The target is a BLUF domain-containing protein from Sphingomonas, and the binder is a 114-residue nanobody. The site combines a largely hydrophobic stretch of strands with an adjoining helical surface and a loop.

Target sequence: MHQIIYISTARPGITQADVDAVLTSSRANNARDGITGLLISDGTRFLQALEGQRKLVETAYDRIRRDARHRAAVILSSKDISDRQFGSWDMAFGGFGKIRDGGALRDVVDRLVAEVRDPNTRALFSGFTRIARKTAA

Starting nanobody: QVQLQESGGGLVQAGGSLRLSCAASGSLSSYPMVGWYRQAPGKQREFVAISDDGLTLYAGSVKGRFTISRDNAKNTVYLQMNSLEPEDTAVYYCNVHNFNNGYWGQGTQVTVSA

In silico complex, binder last:
């Protein structure tokens, strides 16, 4: 079984319709292909883990990196794994999209990765959500 | 478009330090995301560090020992490498991105002797 984790830059001006399209197509494709993982965004960046059969994961990544909703996709980790780290494929967005209930993206992501056993995988997602916000100083 | 040139590599004893520099031919402020990668002989290129406006991520193998930084006035990205180990031996590549484009440097060799 193979795992890819990548980061990318979201297209400026991504809309709710774009988010809905990503959710719909990704759930269907990933369910069909047996891909589990997590896709998160802070409105500026995407971070995603994809897990499954190597050829299907690599094919999914190739399709994803050509997607016009983001650019500059860069692999942070690509390795063989013995056990899935994610039980399903999930998505969490901050700054726009589906996370609008006032909860921080951090709290949602911490719950979603709580059962991830690989500390490096968990640290990448936790680190992504703990960005120091730029202030006037 | 931008051209990148890495420097500061070389031979160092284990436990030593090196500072890599990556000089950009144009304004580095146009490229919010900067990063370092490395490739050891016979291995795939691997992530070392990225930095983007408040986001800083490191590979687990280098966290706590390496620090990425940038100086927009000098159009330069840095990688401070401390407590070097023989396993850090690789060609190190600088990378910068904006939404539309990403660019790579040509690489600088780092060799850490036991």
């Amino acid at each position: 079984m193979h795992q890819i984790i990548y980061i990318s830059t979201a297209r400026p001006g991504i809309t709710q319709a774009d988010v809905d399209a990503v959710l719909t197509s990704s759930r269907a494709n990933n369910a069909r292909d047996g891909i589990t993982g997590l896709l998160i965004s802070d409105g500026t960046r995407f971070l995603q883990a994809l897990e499954g059969q190597r050829k299907l994961v690599e094919t999914a990544y190739d399709r994803i990196r050509r997607d016009a909703r983001h650019r500059a996709a860069v692999i942070l980790s690509s390795k063989d794994i013995s056990d899935r780290q994610f039980g399903s494929w999930d998505m969490a967005f901050g700054g726009f999209g589906k996370i609008r209930d006032g909860g921080a993206l951090r709290d949602v992501v911490d719950r979603l990765v709580a059962e991830v056993r690989d500390p490096n995988t968990r640290a990448l997602f936790s680190g992504f959500t703990r960005i120091a916000r730029k202030t006037a100083a | 478009q931008v051209q990148l040139q890495e420097s500061g590599g070389g031979l160092v004893q284990a436990g030593g330090s090196l500072r890599l520099s990556c000089a950009a031919s144009g304004s580095l402020s146009s490229y919010p995301m900067v990063g370092w990668y490395r490739q050891a002989p016979g291995k795939q290129r691997e992530f070392v560090a990225i930095s983007d406006d408040g986001l800083t991520l490191y590979a687990g193998s280098v966290k706590g020992r390496f620090t990425i930084s940038r100086d927009n006035a000098k159009n330069t990205v840095y990688l401070q490498m401390n407590s070097l180990e023989p396993e850090d031996t690789a060609v190190y590549y600088c990378n910068v991105h904006n939404f539309n484009n990403g660019y790579w440097g040509q690489g600088t060799q780092v060799t850490v002797s036991a």

Numbering runs sequentially along each chain, with no antibody scheme. All structures and outcomes here are computed, and none has been confirmed by experiment.

At the start, the nanobody's M33 in CDR1 and D52 in CDR2 meet target R45, the aspartate through a salt bridge. Framework residues Y37 and F47 rest on target V74 and L76. In CDR2, L55 lies against target F128 and I131, and L57 against target L124 and G127. In CDR3, H97 touches target A72 and V74, while F99 lies among target T9 to P12, H70 and R71.

## Mutant 1: M33S, L55Y, L57Y

Carrying M33S, L55Y and L57Y, the modelled complex appears less stable than the starting design. Serine shortens the side chain facing target R45, and bulkier tyrosines replace both leucines on the target's helix. No reliable pose emerges, so the new contacts are unknown and no single mutation can be blamed.

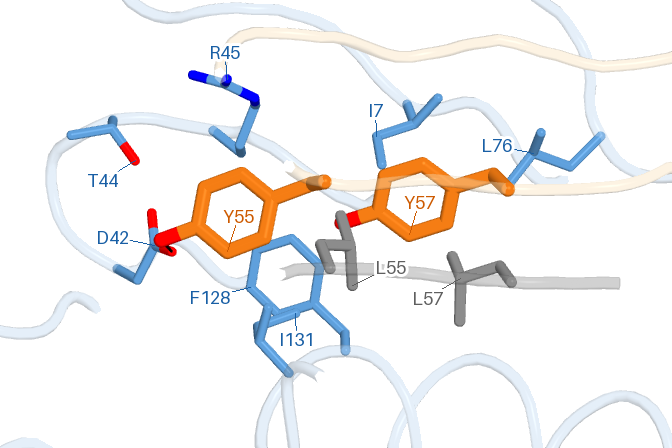
L55Y and L57Y near target R45, F128 and I131, with old side chains gray, new ones orange and target residues blue. In every panel, a dashed line is a polar contact in that particular model; the text follows the consensus of the predictions, so the two can differ.

## Mutant 2: F99G

The predicted interface for F99G is likely on a par with that of the starting design. The ring's packing disappears, but G99 makes a backbone hydrogen bond with target A72, and nanobody F47 makes another with target L76. Such gains may offset the loss, and the ring seems dispensable. The starting design remains the best so far.

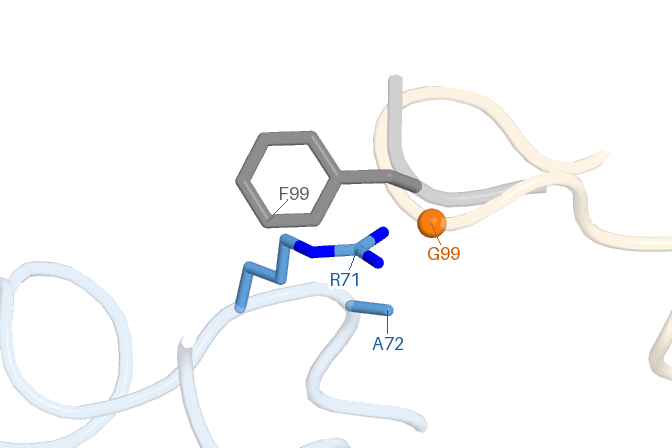
F99G beside target R71 and A72, with the old binder laid onto the new pose.

## Mutant 3: L55K, L57V, F99Y

The L55K, L57V, F99Y mutant is predicted to bind less tightly than the starting design. It puts a charge where leucine met target F128 and I131, shortens the other helix contact, and adds a hydroxyl to the CDR3 ring. Poorer hydrophobic packing is plausible, but the pose is too uncertain to tell.

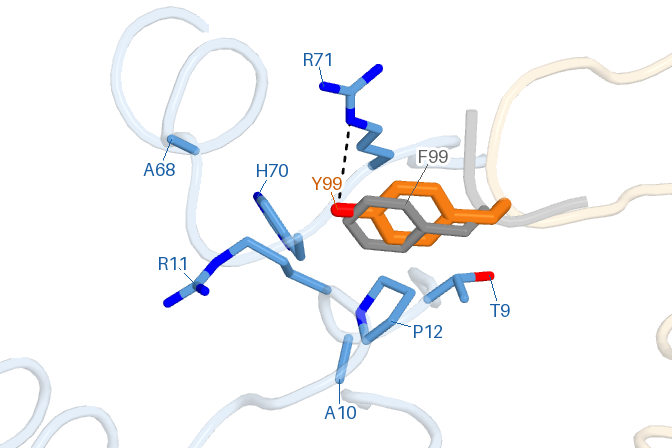
F99Y among target T9 to P12, H70 and R71.

## Mutant 4: L55P

With L55P, the computed complex appears less stable than the starting design. Proline lacks leucine's reach toward target F128 and I131, and it constrains the CDR2 backbone. Either could matter, though there is no dependable pose to check.

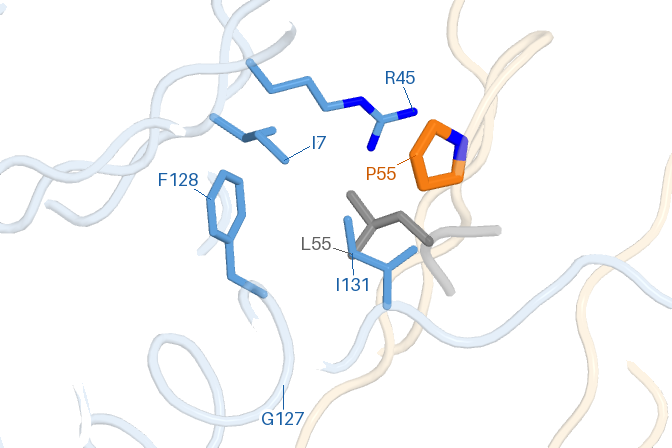
L55P near target R45, F128 and I131.

## Mutant 5: M33W

The predicted interface for M33W is likely far better than that of the starting design. Where methionine touched only target R45, tryptophan spans I7, R45 and V74 and hydrogen bonds to T9. Nanobody I50 also settles onto target V74 and L76, and L57 reaches target F128. The broad indole probably covers strand surface that methionine leaves open. M33W is carried forward.

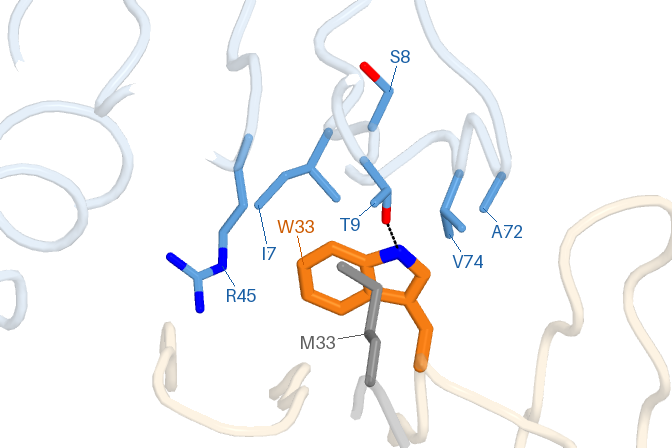
M33W against target I7, T9, R45 and V74.

## Mutant 6: I50T, L55G, F99Y

The I50T, L55G, F99Y mutant is expected to bind far less tightly than the best design so far. Beforehand, I50 covers target V74 and L76, L55 meets target R45, F128 and I131, and F99 sits by target R71. The mutant cannot be placed with confidence. Stripping two hydrophobic contacts is a reasonable suspect, although none of the three changes is isolated.

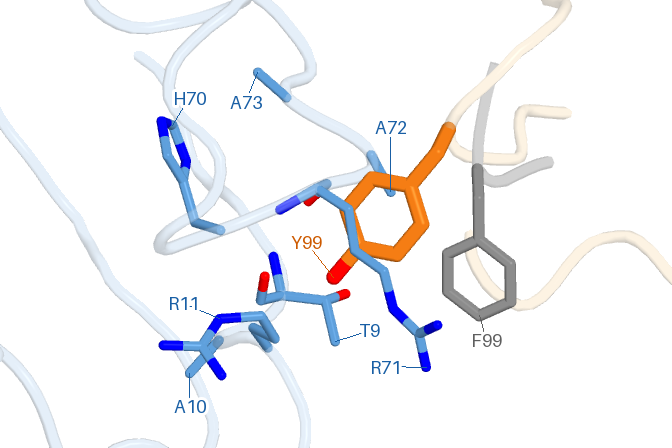
F99Y near target T9, R71 and A72, with the mutant laid onto the earlier design's pose.

## Mutant 7: P32Q

Carrying P32Q, the modelled complex appears more stable than the best design so far. This CDR1 proline has no lasting contact, whereas glutamine lies against target T9 and A72 and hydrogen bonds to T9. Nanobody W33 gives up its own bond to T9 and now bonds to the backbone of target A72. The amide seems to let both neighbours find polar partners. P32Q is kept.

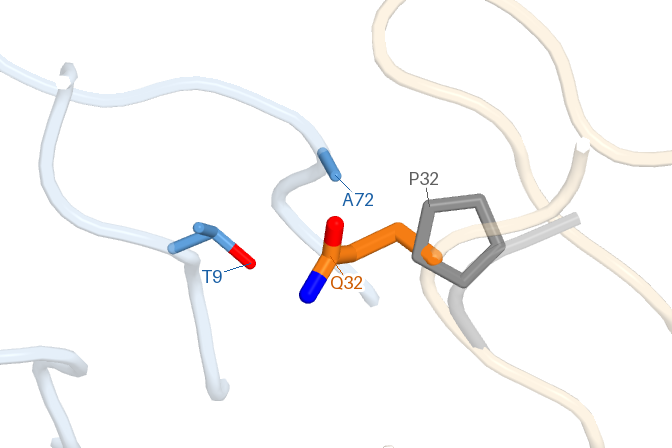
P32Q beside target T9 and A72.

## Mutant 8: Y58I

For Y58I, the predicted interface is likely about equal to that of the best design so far. The CDR2 tyrosine only grazes target L124, and isoleucine makes no persistent contact, which suggests a peripheral position. A hydrogen bond from the nanobody's G60 backbone to target N120 goes at no evident cost. Y58 stays.

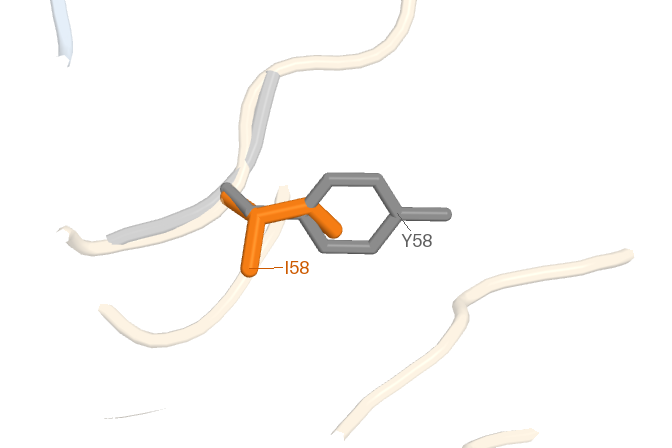
Y58I, with no target residue close enough to be drawn.

## Mutant 9: Q32S, W33V, D52M

The Q32S, W33V, D52M mutant is predicted to bind much less tightly than the best design so far. Serine loses the bond to target T9, and valine retains only target V74 from tryptophan's wide footprint. M52 reaches target I7, S8 and R45 but cannot form the salt bridge. New contacts from nanobody Q44 to target K79 and D80 apparently fail to make up for the combined losses.

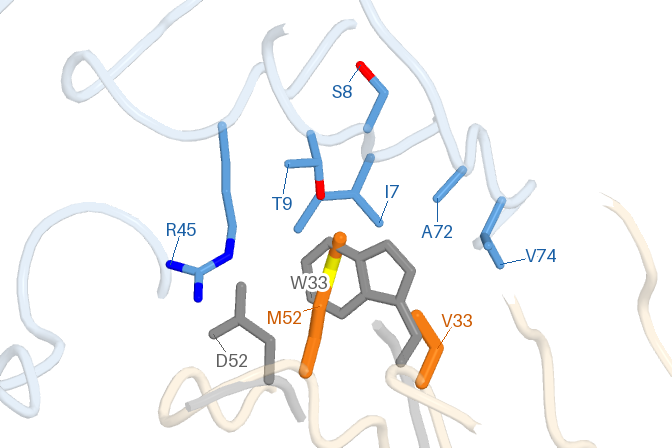
W33V and D52M near target I7, S8, R45 and V74.

## Mutant 10: T56G, H97T, F99D

With T56G, H97T and F99D, the computed complex appears more stable than the best design so far. D99 forms a salt bridge with target R71, where phenylalanine had packed, and nanobody Q32 gains a hydrogen bond to the same arginine. T97 keeps target V74 but lets go of A72, while G56 brushes target I131, which threonine did not steadily reach. Charge pairing is an attractive explanation, but the credit belongs to the set, and all three go forward.

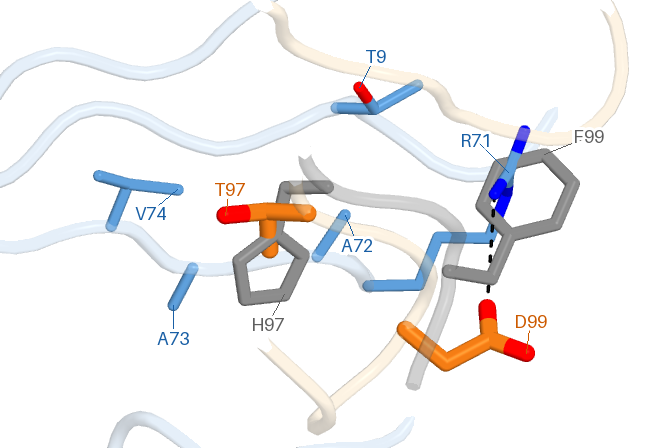
F99D and H97T beside target R71, A72 and V74.

## Mutant 11: L55W

The predicted interface for L55W is likely as good as that of the best design so far. Tryptophan keeps leucine's contact with target R45 and trades I131 for I7 and F128, while the bond from nanobody G60 to target N120 drops out. It looks like an even exchange of hydrophobic surface, and L55 is retained.

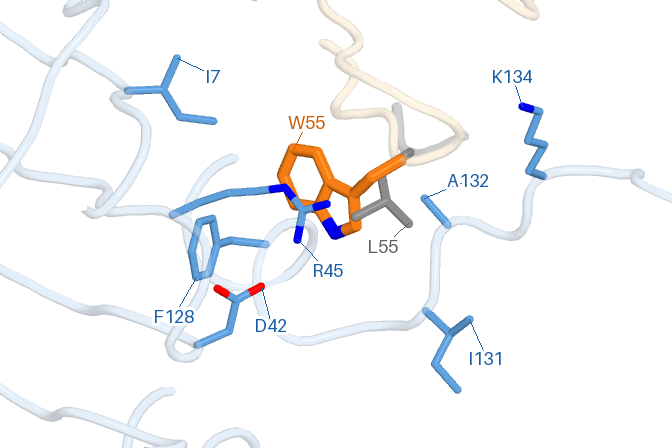
L55W among target I7, R45, F128 and I131.

## Mutant 12: W33H, I50M, L57F

The W33H, I50M, L57F mutant is expected to bind far more weakly than the best design so far. Histidine hydrogen bonds to target T9 and A72 but loses I7, R45 and V74, and nanobody Q32 no longer bonds to T9. M50 leaves target V74 and L76 for I7. F57 touches more of the target than leucine did, so extra contacts there do not seem to compensate for disturbed packing on the strands.

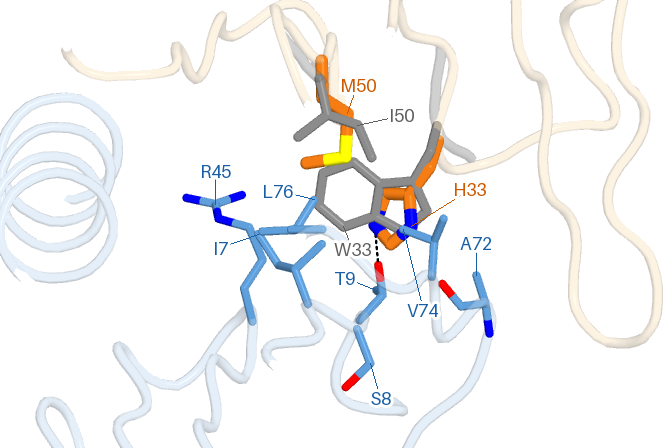
W33H and I50M near target I7, T9, A72, V74 and L76.

## Mutant 13: W33F, G56P, D99E

Carrying W33F, G56P and D99E, the modelled complex appears less stable than the best design so far. Phenylalanine preserves much of the indole's packing, but it misses target R45 and has no NH to offer the A72 backbone. E99 touches target R71 without a salt bridge, and P56, like glycine, just skims target I131. Nanobody Q32 also loses its hydrogen bonds, so the combination may unravel the polar network.

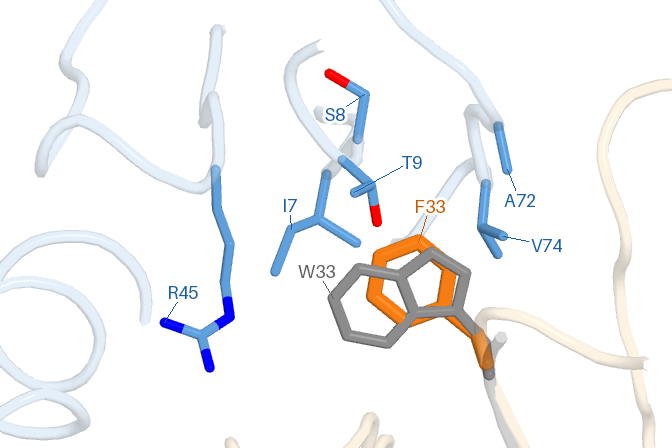
W33F against target I7, S8, R45, A72 and V74.

## Mutant 14: D52R

For D52R, the predicted interface is likely far worse than that of the best design so far. The salt bridge to target R45 gives way to a positive charge close to both R45 and R71. Nanobody Q32 loses its bond to R71, and L57 slips off target F128. As this is a single mutation, the position clearly matters, most probably through charge, though arginine's bulk may contribute.

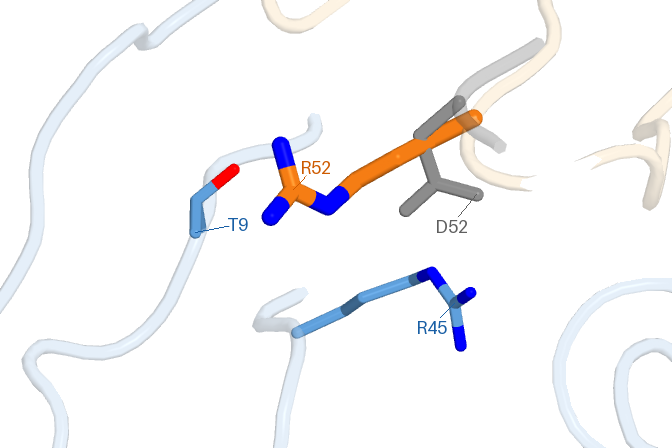
D52R beside target T9 and R45.

## Mutant 15: D99E

The D99E mutant is predicted to bind about as tightly as the best design so far. Glutamate keeps the salt bridge to target R71 and adds one to R11, with no clear benefit. Either acid seems to serve, which points to W33F, G56P or the combination as the trouble in mutant 13. D99 stays.

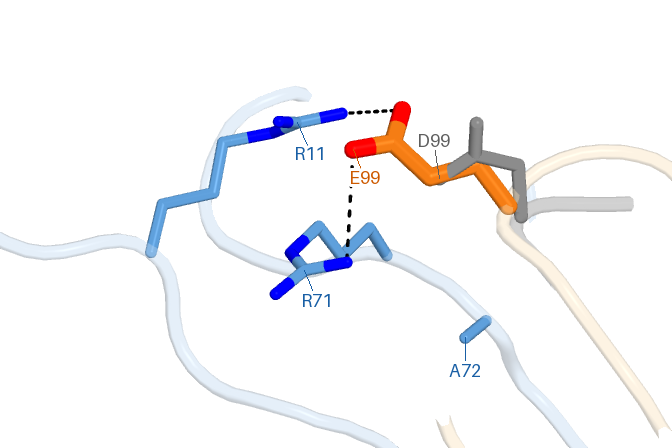
D99E near target R11, R71 and A72.

## Mutant 16: L57K, T97N, N100D

With L57K, T97N and N100D, the computed complex appears far less stable than the best design so far. Lysine still touches target L124 and bonds to its backbone, but abandons G127 and F128. N97 holds on to target V74. Position 100, previously unengaged, forms a salt bridge with target R65, while that between nanobody D99 and target R71 breaks. Both the thinner helix packing and the shifted charge pairing could be responsible.

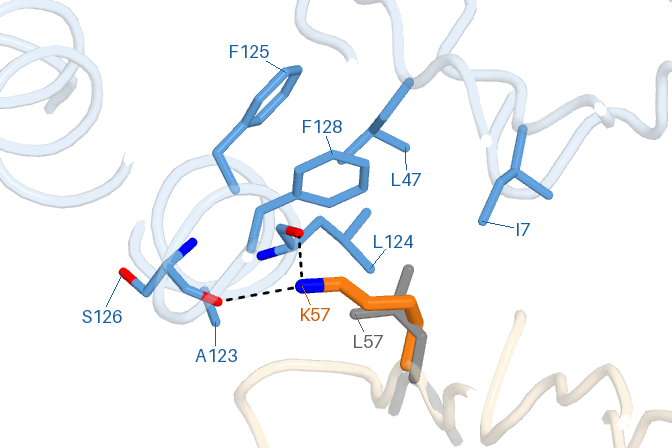
L57K near target A123, L124 and F128.

## Mutant 17: L55I

The predicted interface for L55I is likely level with that of the best design so far. Isoleucine stays on target I131 and exchanges R45 for K134. Taken with L55W, this suggests that the position accepts sizeable hydrophobic side chains of different shapes. The mutation is not adopted.

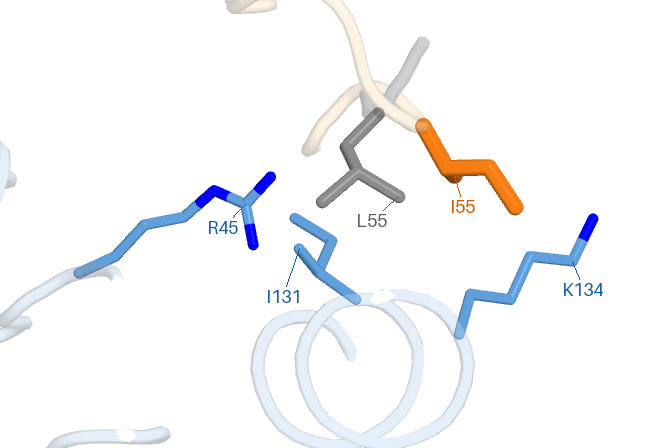
L55I beside target R45, I131 and K134.

## Mutant 18: L57H

The L57H mutant is expected to bind less tightly than the best design so far. Histidine keeps target G127 and F128 and gains I131, but loses L124. Nanobody L55 also parts from target R45, and G60 from target N120. A polar ring probably suits this hydrophobic helix face less well than leucine does, and L57 remains.

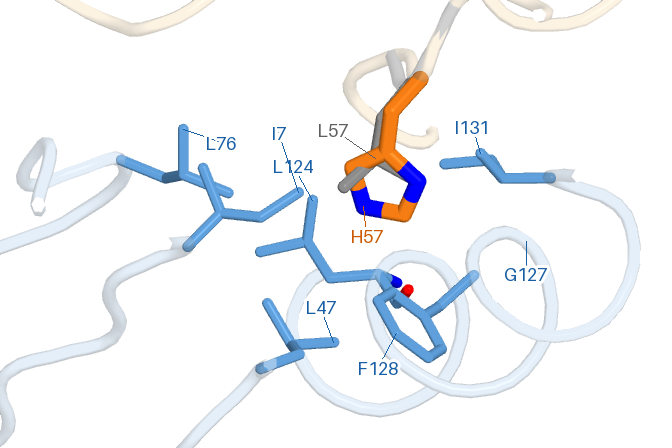
L57H among target L124, G127, F128 and I131.

## The final design and what the target wants

The best design overall is mutant 10, which carries P32Q, M33W, T56G, H97T and F99D. Its interface is modelled with confidence and is predicted to be far better than the starting one.

Final sequence: QVQLQESGGGLVQAGGSLRLSCAASGSLSSYQWVGWYRQAPGKQREFVAISDDGLGLYAGSVKGRFTISRDNAKNTVYLQMNSLEPEDTAVYYCNVTNDNNGYWGQGTQVTVSA

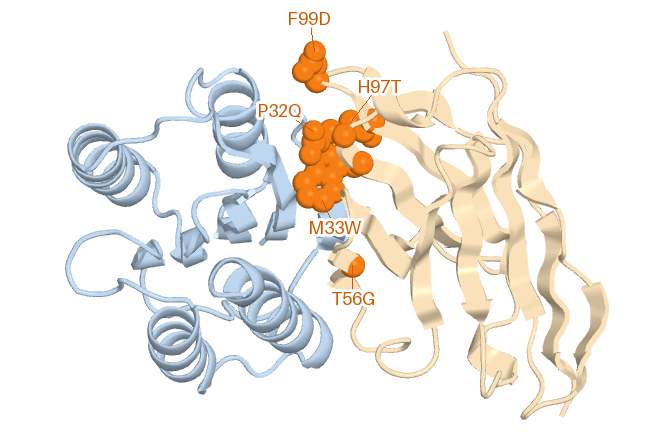
The whole final complex, with the target pale blue, the nanobody pale orange and the side chains that differ from the start as orange spheres.

The predictions favor a hydrophobic centre bordered by matched polar groups. The clearest gain comes from tryptophan at nanobody position 33, which covers target I7, R45 and V74 while donating a hydrogen bond. Glutamine at 32 adds bonds to target T9 and R71. Aspartate at 52 pairs with target R45, and either acid at 99 can pair with target R71, although the benefit of that acid is never isolated.

Around these, the favored design keeps nanobody I50 on target V74 and L76, with framework F47 on target L76 and L124 and Y37 bonded to the backbone of target I75. Against the target's helix, the predictions prefer leucine at nanobody position 57 and accept leucine, isoleucine or tryptophan at 55.

They argue against a positive charge at 52, proline at 55 and histidine at 57. Smaller side chains at 33, replacements for I50 and lysine at 57 also look unfavorable, though these appear only alongside other mutations. An added contact is no guarantee of tighter predicted binding, especially when it comes at the expense of the central packing or an existing salt bridge.